# Fitting a minibinder to an acidic helix of a DUF3168 protein

How does a small helical protein grip a surface crowded with carboxylates? The site on this target, a DUF3168 domain-containing protein, comprises an acidic helix and neighboring strands and loops. Covering its nonpolar patches also draws water away from charged groups, which then need new partners.

Target sequence: MSDIATLVAFLTGDPLVRVYELNKVPERPEHPYVVLSLSHAAPGPATSDGHKSTPKRIVARAFARTADGLEEVCAALDGRLNGRALPLPDSPVAEFEMSTDVDRDAATTGVLGSLMTYKF

Starting binder, 83 residues: SRREEARERFRRILERFRFADPDLEKDLELGREMRRVLQALVDDPEVDLAGVAAQLKAVRPQVQNPRMRGYANYFGHRVARLA

This is the structural model for those sequences.
Amino acid sequence: MSDIATLVAFLTGDPLVRVYELNKVPERPEHPYVVLSLSHAAPGPATSDGHKSTPKRIVARAFARTADGLEEVCAALDGRLNGRALPLPDSPVAEFEMSTDVDRDAATTGVLGSLMTYKF
Amino acid sequence: SRREEARERFRRILERFRFADPDLEKDLELGREMRRVLQALVDDPEVDLAGVAAQLKAVRPQVQNPRMRGYANYFGHRVARLA
């Protein structure tokens, strides 16, 4: 099972019932929902032996029809991720990096979105 | 004053965050209550928003429930962006 599928399974449930991989979002998802992806952070400065640290990043995009719903989903995401060991090899610890508002889908009016990232 | 009332309400809600459980009826609306009081503070040009964000950050390690810690982090980051 891929790391992203493992993280989707880890996050899905109480109270985050609708978590999807970036390329597996239904055409008309019920709200609220979360879209999850993994990326690599930019390499850090080289060490004395030439090795670079390249941390991974969880990118979570939360969508809801109300501010209260969005806040609840984002709080739940942070509660499951921030400072927590992930169910991945070597149990890496995720740390909150940043959040920002996201533009809603052009086909969906009145949808609020927030992007949150975690490094591990 | 209205300003002092909003600050006092913020302190009370922030203190409740430490032991709140959002699955309990008494605490079910606490995230919404915090959002409303923060909106009042953000709308007031005399309020020290950096200080409000710092208080949200300082309470976070004292909060027992992970979802309530998530609220503190979420609100703290959003207020800090406005400061």

Every structure and outcome here is a computational prediction, not a laboratory measurement. Each design adds binder mutations to the working design, meaning the best one so far.

## Lysine at 35, alanine at 47

With lysine in place of Arg35 and alanine in place of Val47, affinity is estimated to be far lower than that of the starting design. Arg35, on binder helix 2, forms salt bridges with the target's Asp68 and Glu71, while loop residue Val47 has no stable contact. The variant cannot be placed reliably on the target. Lysine keeps the charge but may span neighboring carboxylates less well than arginine, although the loop mutation could also be responsible.

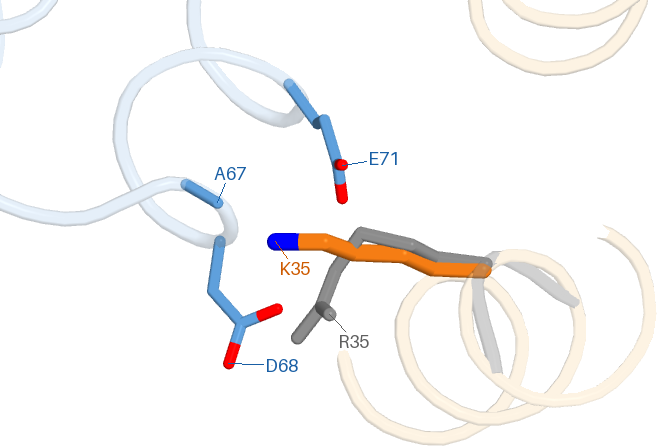
Lysine in place of Arg35, overlaid on the earlier pose near target Ala67, Asp68 and Glu71, with the old side chain gray, the new one orange and target residues blue. The close-ups each come from a single predicted structure, whose polar contacts are dashed; the text counts only contacts that most of the models share.

## Threonine at 67, tryptophan at 69, leucine at 73

Putting threonine in place of Arg67, tryptophan in place of Arg69 and leucine in place of Asn73 is predicted to weaken binding greatly. On binder helix 4, Arg67 rests against target Pro15 and Ala76, Arg69 lies near the similarly charged target Arg84, and Asn73 hydrogen-bonds to target Asp78. Leucine cannot make that bond, one possible reason why no convincing complex emerges.

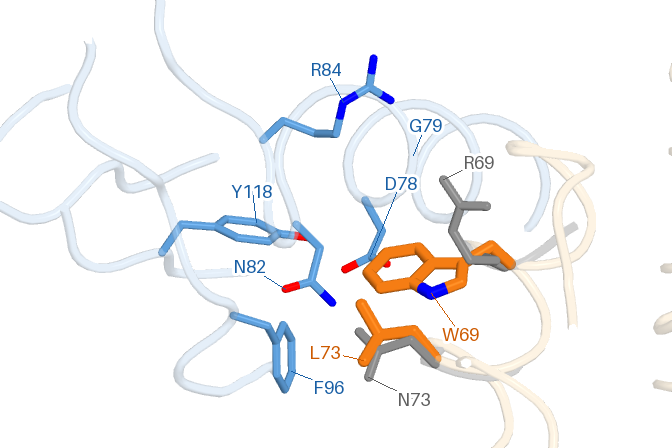
Leucine in place of Asn73 and tryptophan in place of Arg69, overlaid on the earlier pose near target Asp78, Arg84 and Phe96.

## Glutamate at 2

Glutamate in place of Arg2 is a large predicted regression. This helix 1 position has no lasting target contact, yet the variant's placement becomes uncertain. The contacts do not explain it, though added negative charge may be unwelcome near an acidic target.

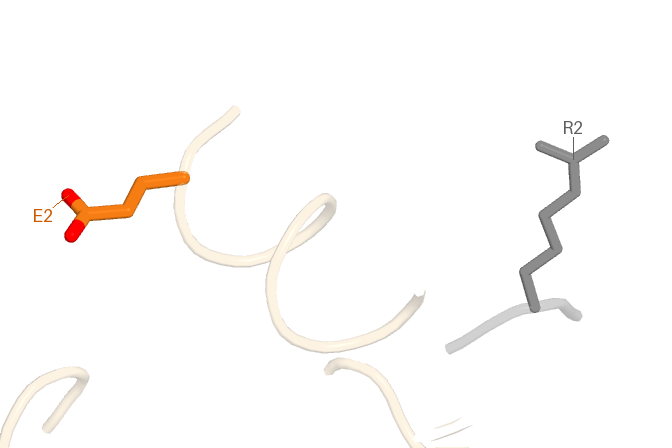
Glutamate in place of Arg2, overlaid on the earlier pose, with no target residue close enough to draw.

## Valine at 28, glutamate at 51, tyrosine at 60

With valine in place of Leu28, glutamate in place of Gly51 and tyrosine in place of Arg60, estimated affinity is higher than that of the starting design. None of the old residues engages the target steadily. Now Val28 on helix 2 touches target Glu72, and Tyr60 on helix 3 hydrogen-bonds to target Asn82, while Glu51 has no partner. Binder Arg67 also comes near target Arg80, a like charge. Either new side-chain contact could explain the gain, and all three mutations enter the working design.

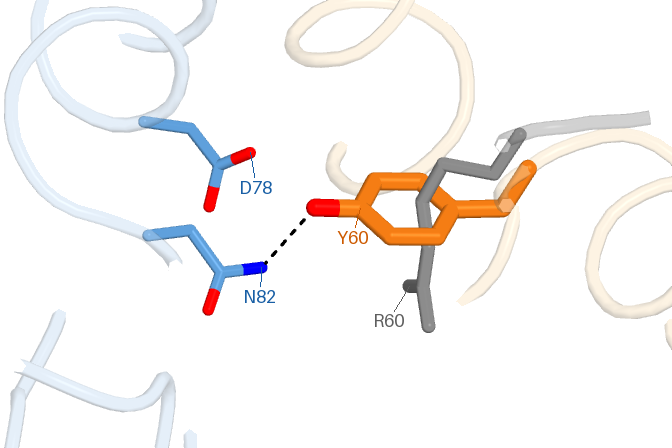
Tyrosine in place of Arg60, with target Asp78 and Asn82.

## Tyrosine at 67, valine at 74

Introducing tyrosine in place of Arg67 and valine in place of Tyr74 has essentially no effect on predicted binding. Tyr67 lies against target Pro15 and Ala76 and removes the positive charge beside target Arg80. Val74 keeps the old ring's contact with target Cys74 but no longer reaches Glu71, and binder Arg81 gains a hydrogen bond to target Ser99. Gains and losses may cancel, and the pair is not adopted.

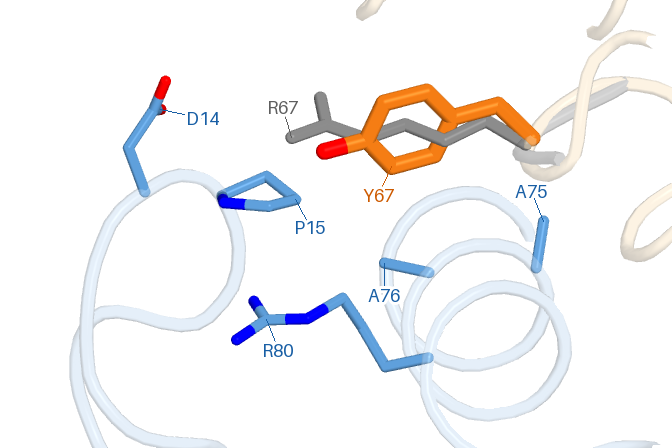
Tyrosine in place of Arg67, with target Pro15, Ala76 and Arg80.

## Tryptophan at 60 and 75, phenylalanine at 71

Tryptophan in place of Tyr60, phenylalanine in place of Tyr71 and tryptophan in place of Phe75 mark a steep computed regression. In the working design, Tyr60 bonds to target Asn82, Tyr71 covers target Glu71, Glu72 and Ala75, and Phe75 also meets that Glu71. The variant has no dependable bound arrangement. The indoles may be too bulky, or a lost hydroxyl may matter.

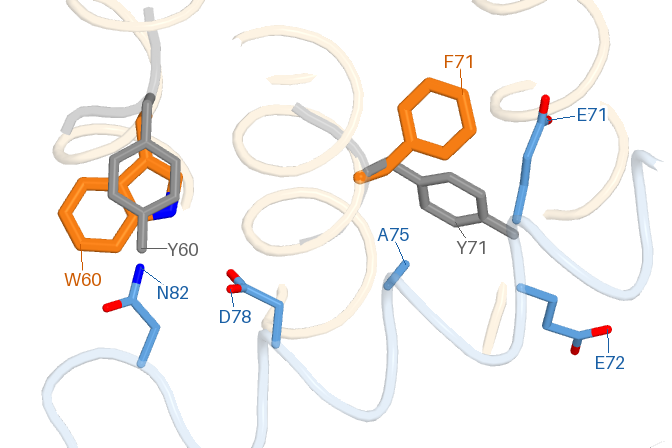
Phenylalanine in place of Tyr71 and tryptophan in place of Tyr60, with target Glu71, Glu72, Ala75 and Asn82.

## Glutamine at 77

With glutamine in place of His77, affinity is estimated to be far higher than that of the working design. Both side chains reach from helix 4 to target Phe96, so the differences lie elsewhere. Binder Leu24 now meets target Leu16, and binder Arg32 forms a salt bridge with target Glu72. Binder Arg67 leaves target Arg80 and pairs with Asp14, while binder Arg35 loses touch with target Ala67. Flexible glutamine may let the whole binder settle more favorably than a rigid ring does. The mutation is carried forward.

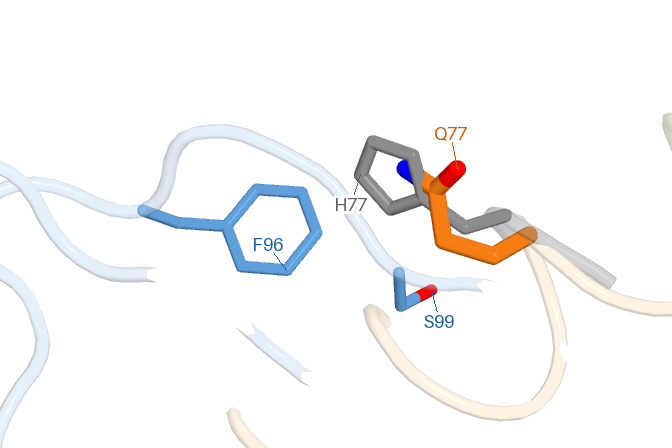
Glutamine in place of His77, with target Phe96 and Ser99.

## Asparagine at 32 and 69, tyrosine at 67

Putting asparagine in place of Arg32, tyrosine in place of Arg67 and asparagine in place of Arg69 sharply weakens modelled binding. The neutral replacements cannot reproduce the salt bridges from Arg32 to target Asp68 and Glu72, or from Arg67 to target Asp14, and the binder's position becomes unclear. Lost attraction plausibly outweighs any relief of repulsion between Arg69 and target Arg84.

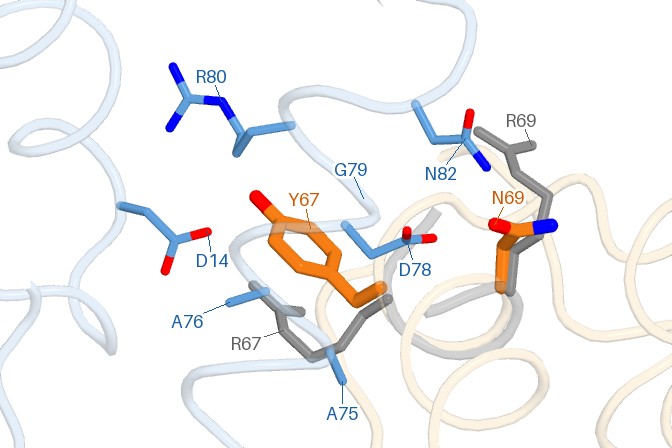
Tyrosine in place of Arg67 and asparagine in place of Arg69, overlaid on the earlier pose near target Asp14, Ala76 and Asp78.

## Methionine at 56

Methionine in place of Leu56 is a predicted step backward. Neither residue holds a target contact from this helix 3 position, but binder Leu24 parts from target Leu16 and binder Arg32 from target Glu72. Altered packing within the binder may be passed on to the interface.

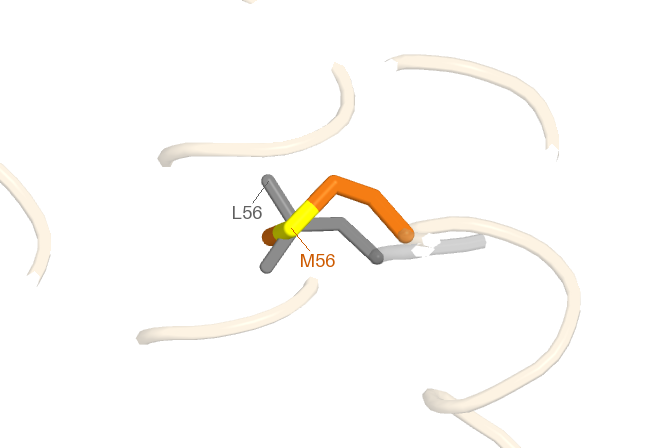
Methionine in place of Leu56, with no target residue within drawing range.

## Tyrosine at 76

With tyrosine in place of Gly76, estimated affinity falls far below that of the working design. Like the glycine, the new ring on helix 4 finds no consistent target partner. Binder Lys26 gains a salt bridge to target Glu72, but binder Val28 and Arg32 lose that residue, and binder Leu24 loses target Leu16. The added bulk perhaps shifts the binder's helices against each other.

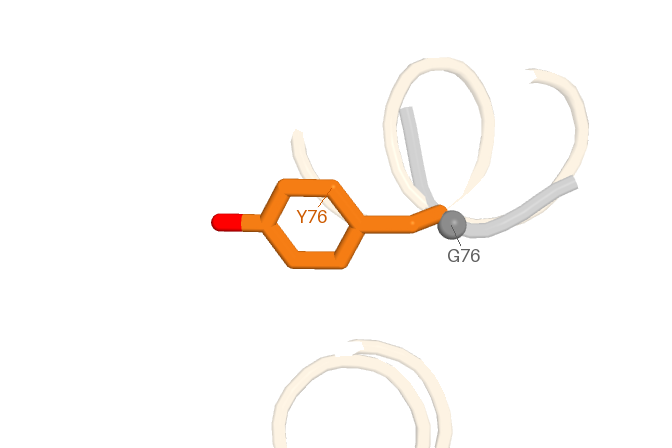
Tyrosine in place of Gly76, with no target residue near enough to show.

## Isoleucine at 28, valine at 74, arginine at 75

Combining isoleucine in place of Val28, valine in place of Tyr74 and arginine in place of Phe75 is expected to weaken binding severely. The old residues together cover target Glu71, Glu72 and Cys74, whereas the variant yields no trustworthy complex. Since Val74 is tolerated alongside Tyr67, suspicion falls on the other mutations, or on removing both rings at once.

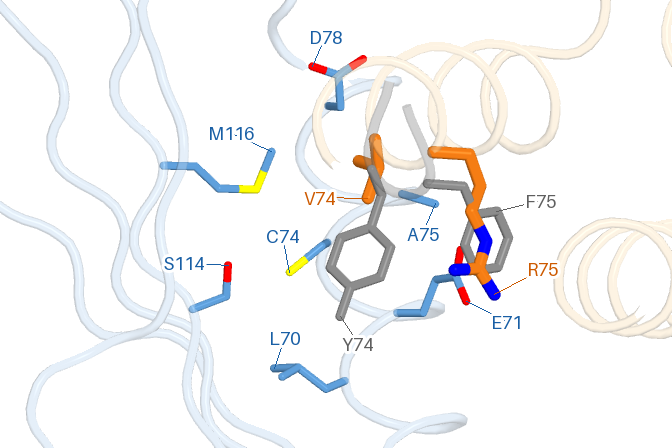
Valine in place of Tyr74 and arginine in place of Phe75, with target Glu71, Cys74 and Ala75.

## Phenylalanine at 71, isoleucine at 74

Phenylalanine in place of Tyr71 with isoleucine in place of Tyr74 is a large modelled regression. Phe71 keeps the tyrosine's packing partners. Ile74 holds target Cys74 and trades Glu71 for Met116, and binder Arg78 gains a salt bridge to target Glu71. However, binder Arg32 loses target Asp68, and binder Leu24 loses target Leu16. These distant losses may outweigh a reasonable local fit, though neither mutation can be blamed alone.

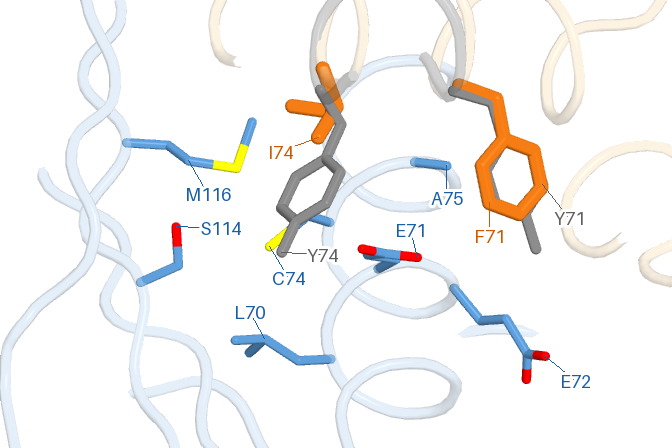
Phenylalanine in place of Tyr71 and isoleucine in place of Tyr74, with target Glu71, Cys74 and Met116.

## Leucine at 7

With leucine in place of Arg7, affinity is estimated to be lower than that of the working design. Neither side chain on helix 1 engages the target steadily. Binder Arg67 gains packing against target Pro15, Ala75 and Ala76, but binder Leu24 leaves target Leu16, and binder Val28 and Arg32 leave target Glu72. The effect appears indirect and may involve reduced positive charge.

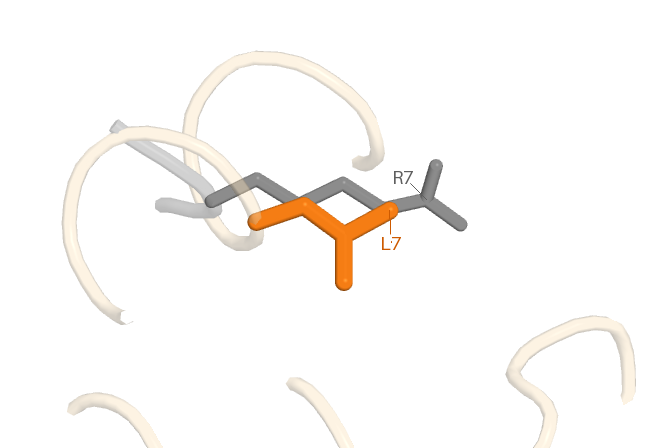
Leucine in place of Arg7, with no target residue close enough to draw.

## Alanine at 32

Alanine in place of Arg32 weakens predicted binding. Arginine pairs with target Asp68 and Glu72, whereas alanine only grazes Asp68. Binder Arg35 and Arg67 pick up some packing, but the links from binder Arg67 to target Asp14 and from binder Leu24 to target Leu16 disappear. This single mutation supports the value of a long, positive side chain here.

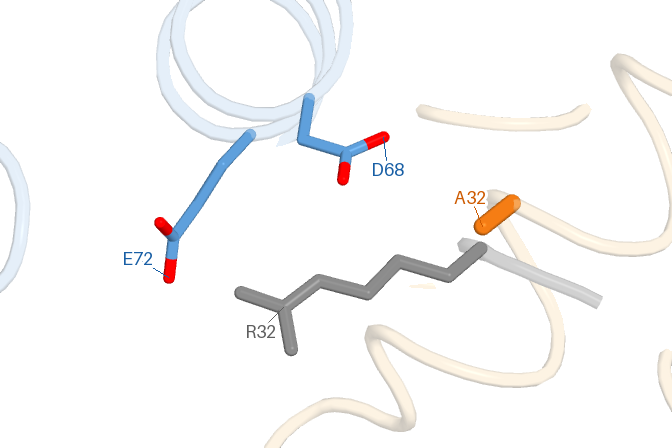
Alanine in place of Arg32, with target Asp68 and Glu72.

## Glutamate at 21, valine at 74

Glutamate in place of Asp21 with valine in place of Tyr74 is a predicted improvement on the working design. Loop position 21 has no stable target contact before or after. Val74 keeps target Cys74 and releases target Glu71, which now pairs with binder Arg78, while binder Arg35 regains target Ala67. Valine may make room for that salt bridge, but the Ile74 design has it too, so the bridge alone cannot explain the gain. Both mutations are kept, their separate contributions unknown.

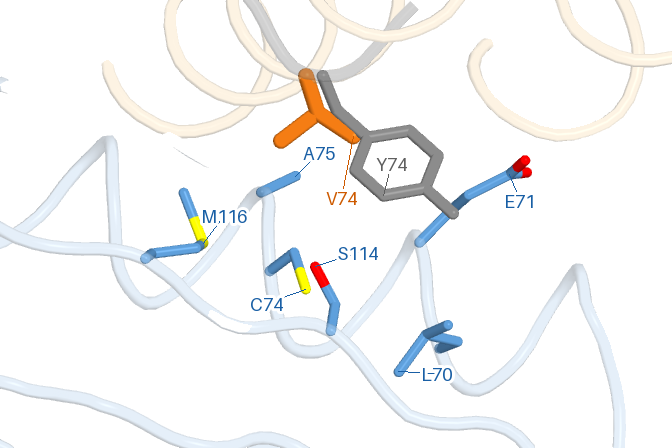
Valine in place of Tyr74, with target Glu71, Cys74 and Met116.

## Phenylalanine at 66

With phenylalanine in place of Pro66, estimated affinity is far lower than that of the working design. Pro66, early in helix 4, sits against target Gly79, and the variant has no reliable placement. A large ring may not fit so near the target's backbone, or proline's rigidity may be needed. Proline stays.

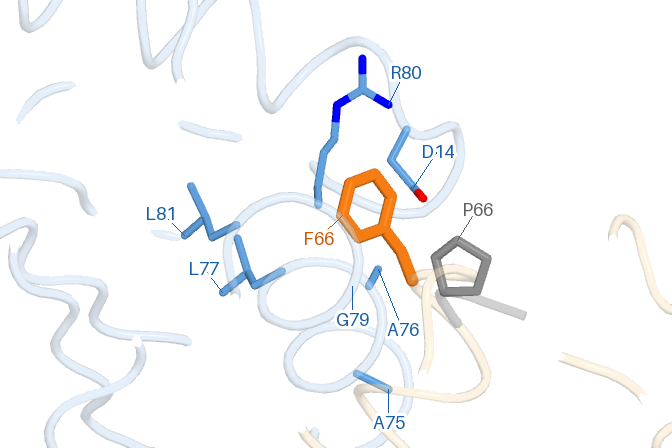
Phenylalanine in place of Pro66, overlaid on the earlier pose near target Ala76, Gly79 and Arg80.

## The resulting binder

The best design overall carries Glu21, Val28, Glu51, Tyr60, Val74 and Gln77. It is predicted to bind far better than the start, with a confidently modelled interface.

Final sequence: SRREEARERFRRILERFRFAEPDLEKDVELGREMRRVLQALVDDPEVDLAEVAAQLKAVYPQVQNPRMRGYANVFGQRVARLA

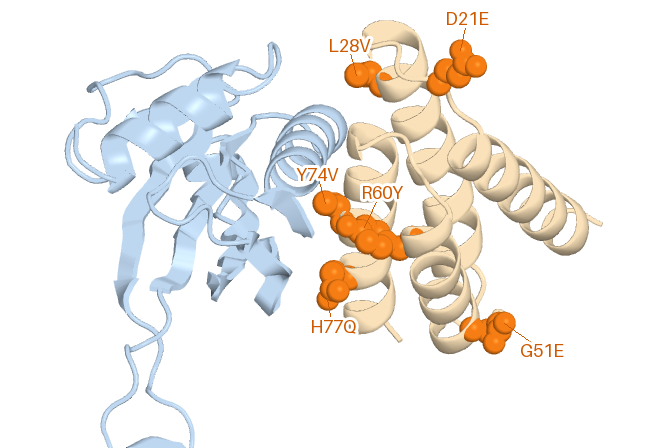
The whole final complex, with the target pale blue, the binder pale orange and side chains that differ from the start as orange spheres.

## What this target wants from a binder

The predictions favor long, positive side chains facing the target's acids: binder Arg32 at Glu72, Arg35 at Asp68 and Glu71, Arg67 at Asp14, Arg78 at Glu71 and Asp101, and Arg81 at Asp101. Of these, only Arg32 is tested alone.

For packing, they favor binder rings Tyr71 and Phe75 over the target helix, with compact Val28, Pro66 and Val74 against target Glu72, Gly79 and Cys74, respectively. Binder Leu24 covers target Pro15 and Leu16. Neutral polar residues complete the face: binder Tyr60 and Asn73 hydrogen-bond to target Asn82 and Asp78, and binder Gln77, the clearest single gain, lies beside target Phe96.

The predictions argue against large rings at binder positions 66 and 76, and against stripping arginines that form salt bridges. They also favor keeping binder Arg2, Arg7 and Leu56, since a residue with no steady target contact is not necessarily free to change.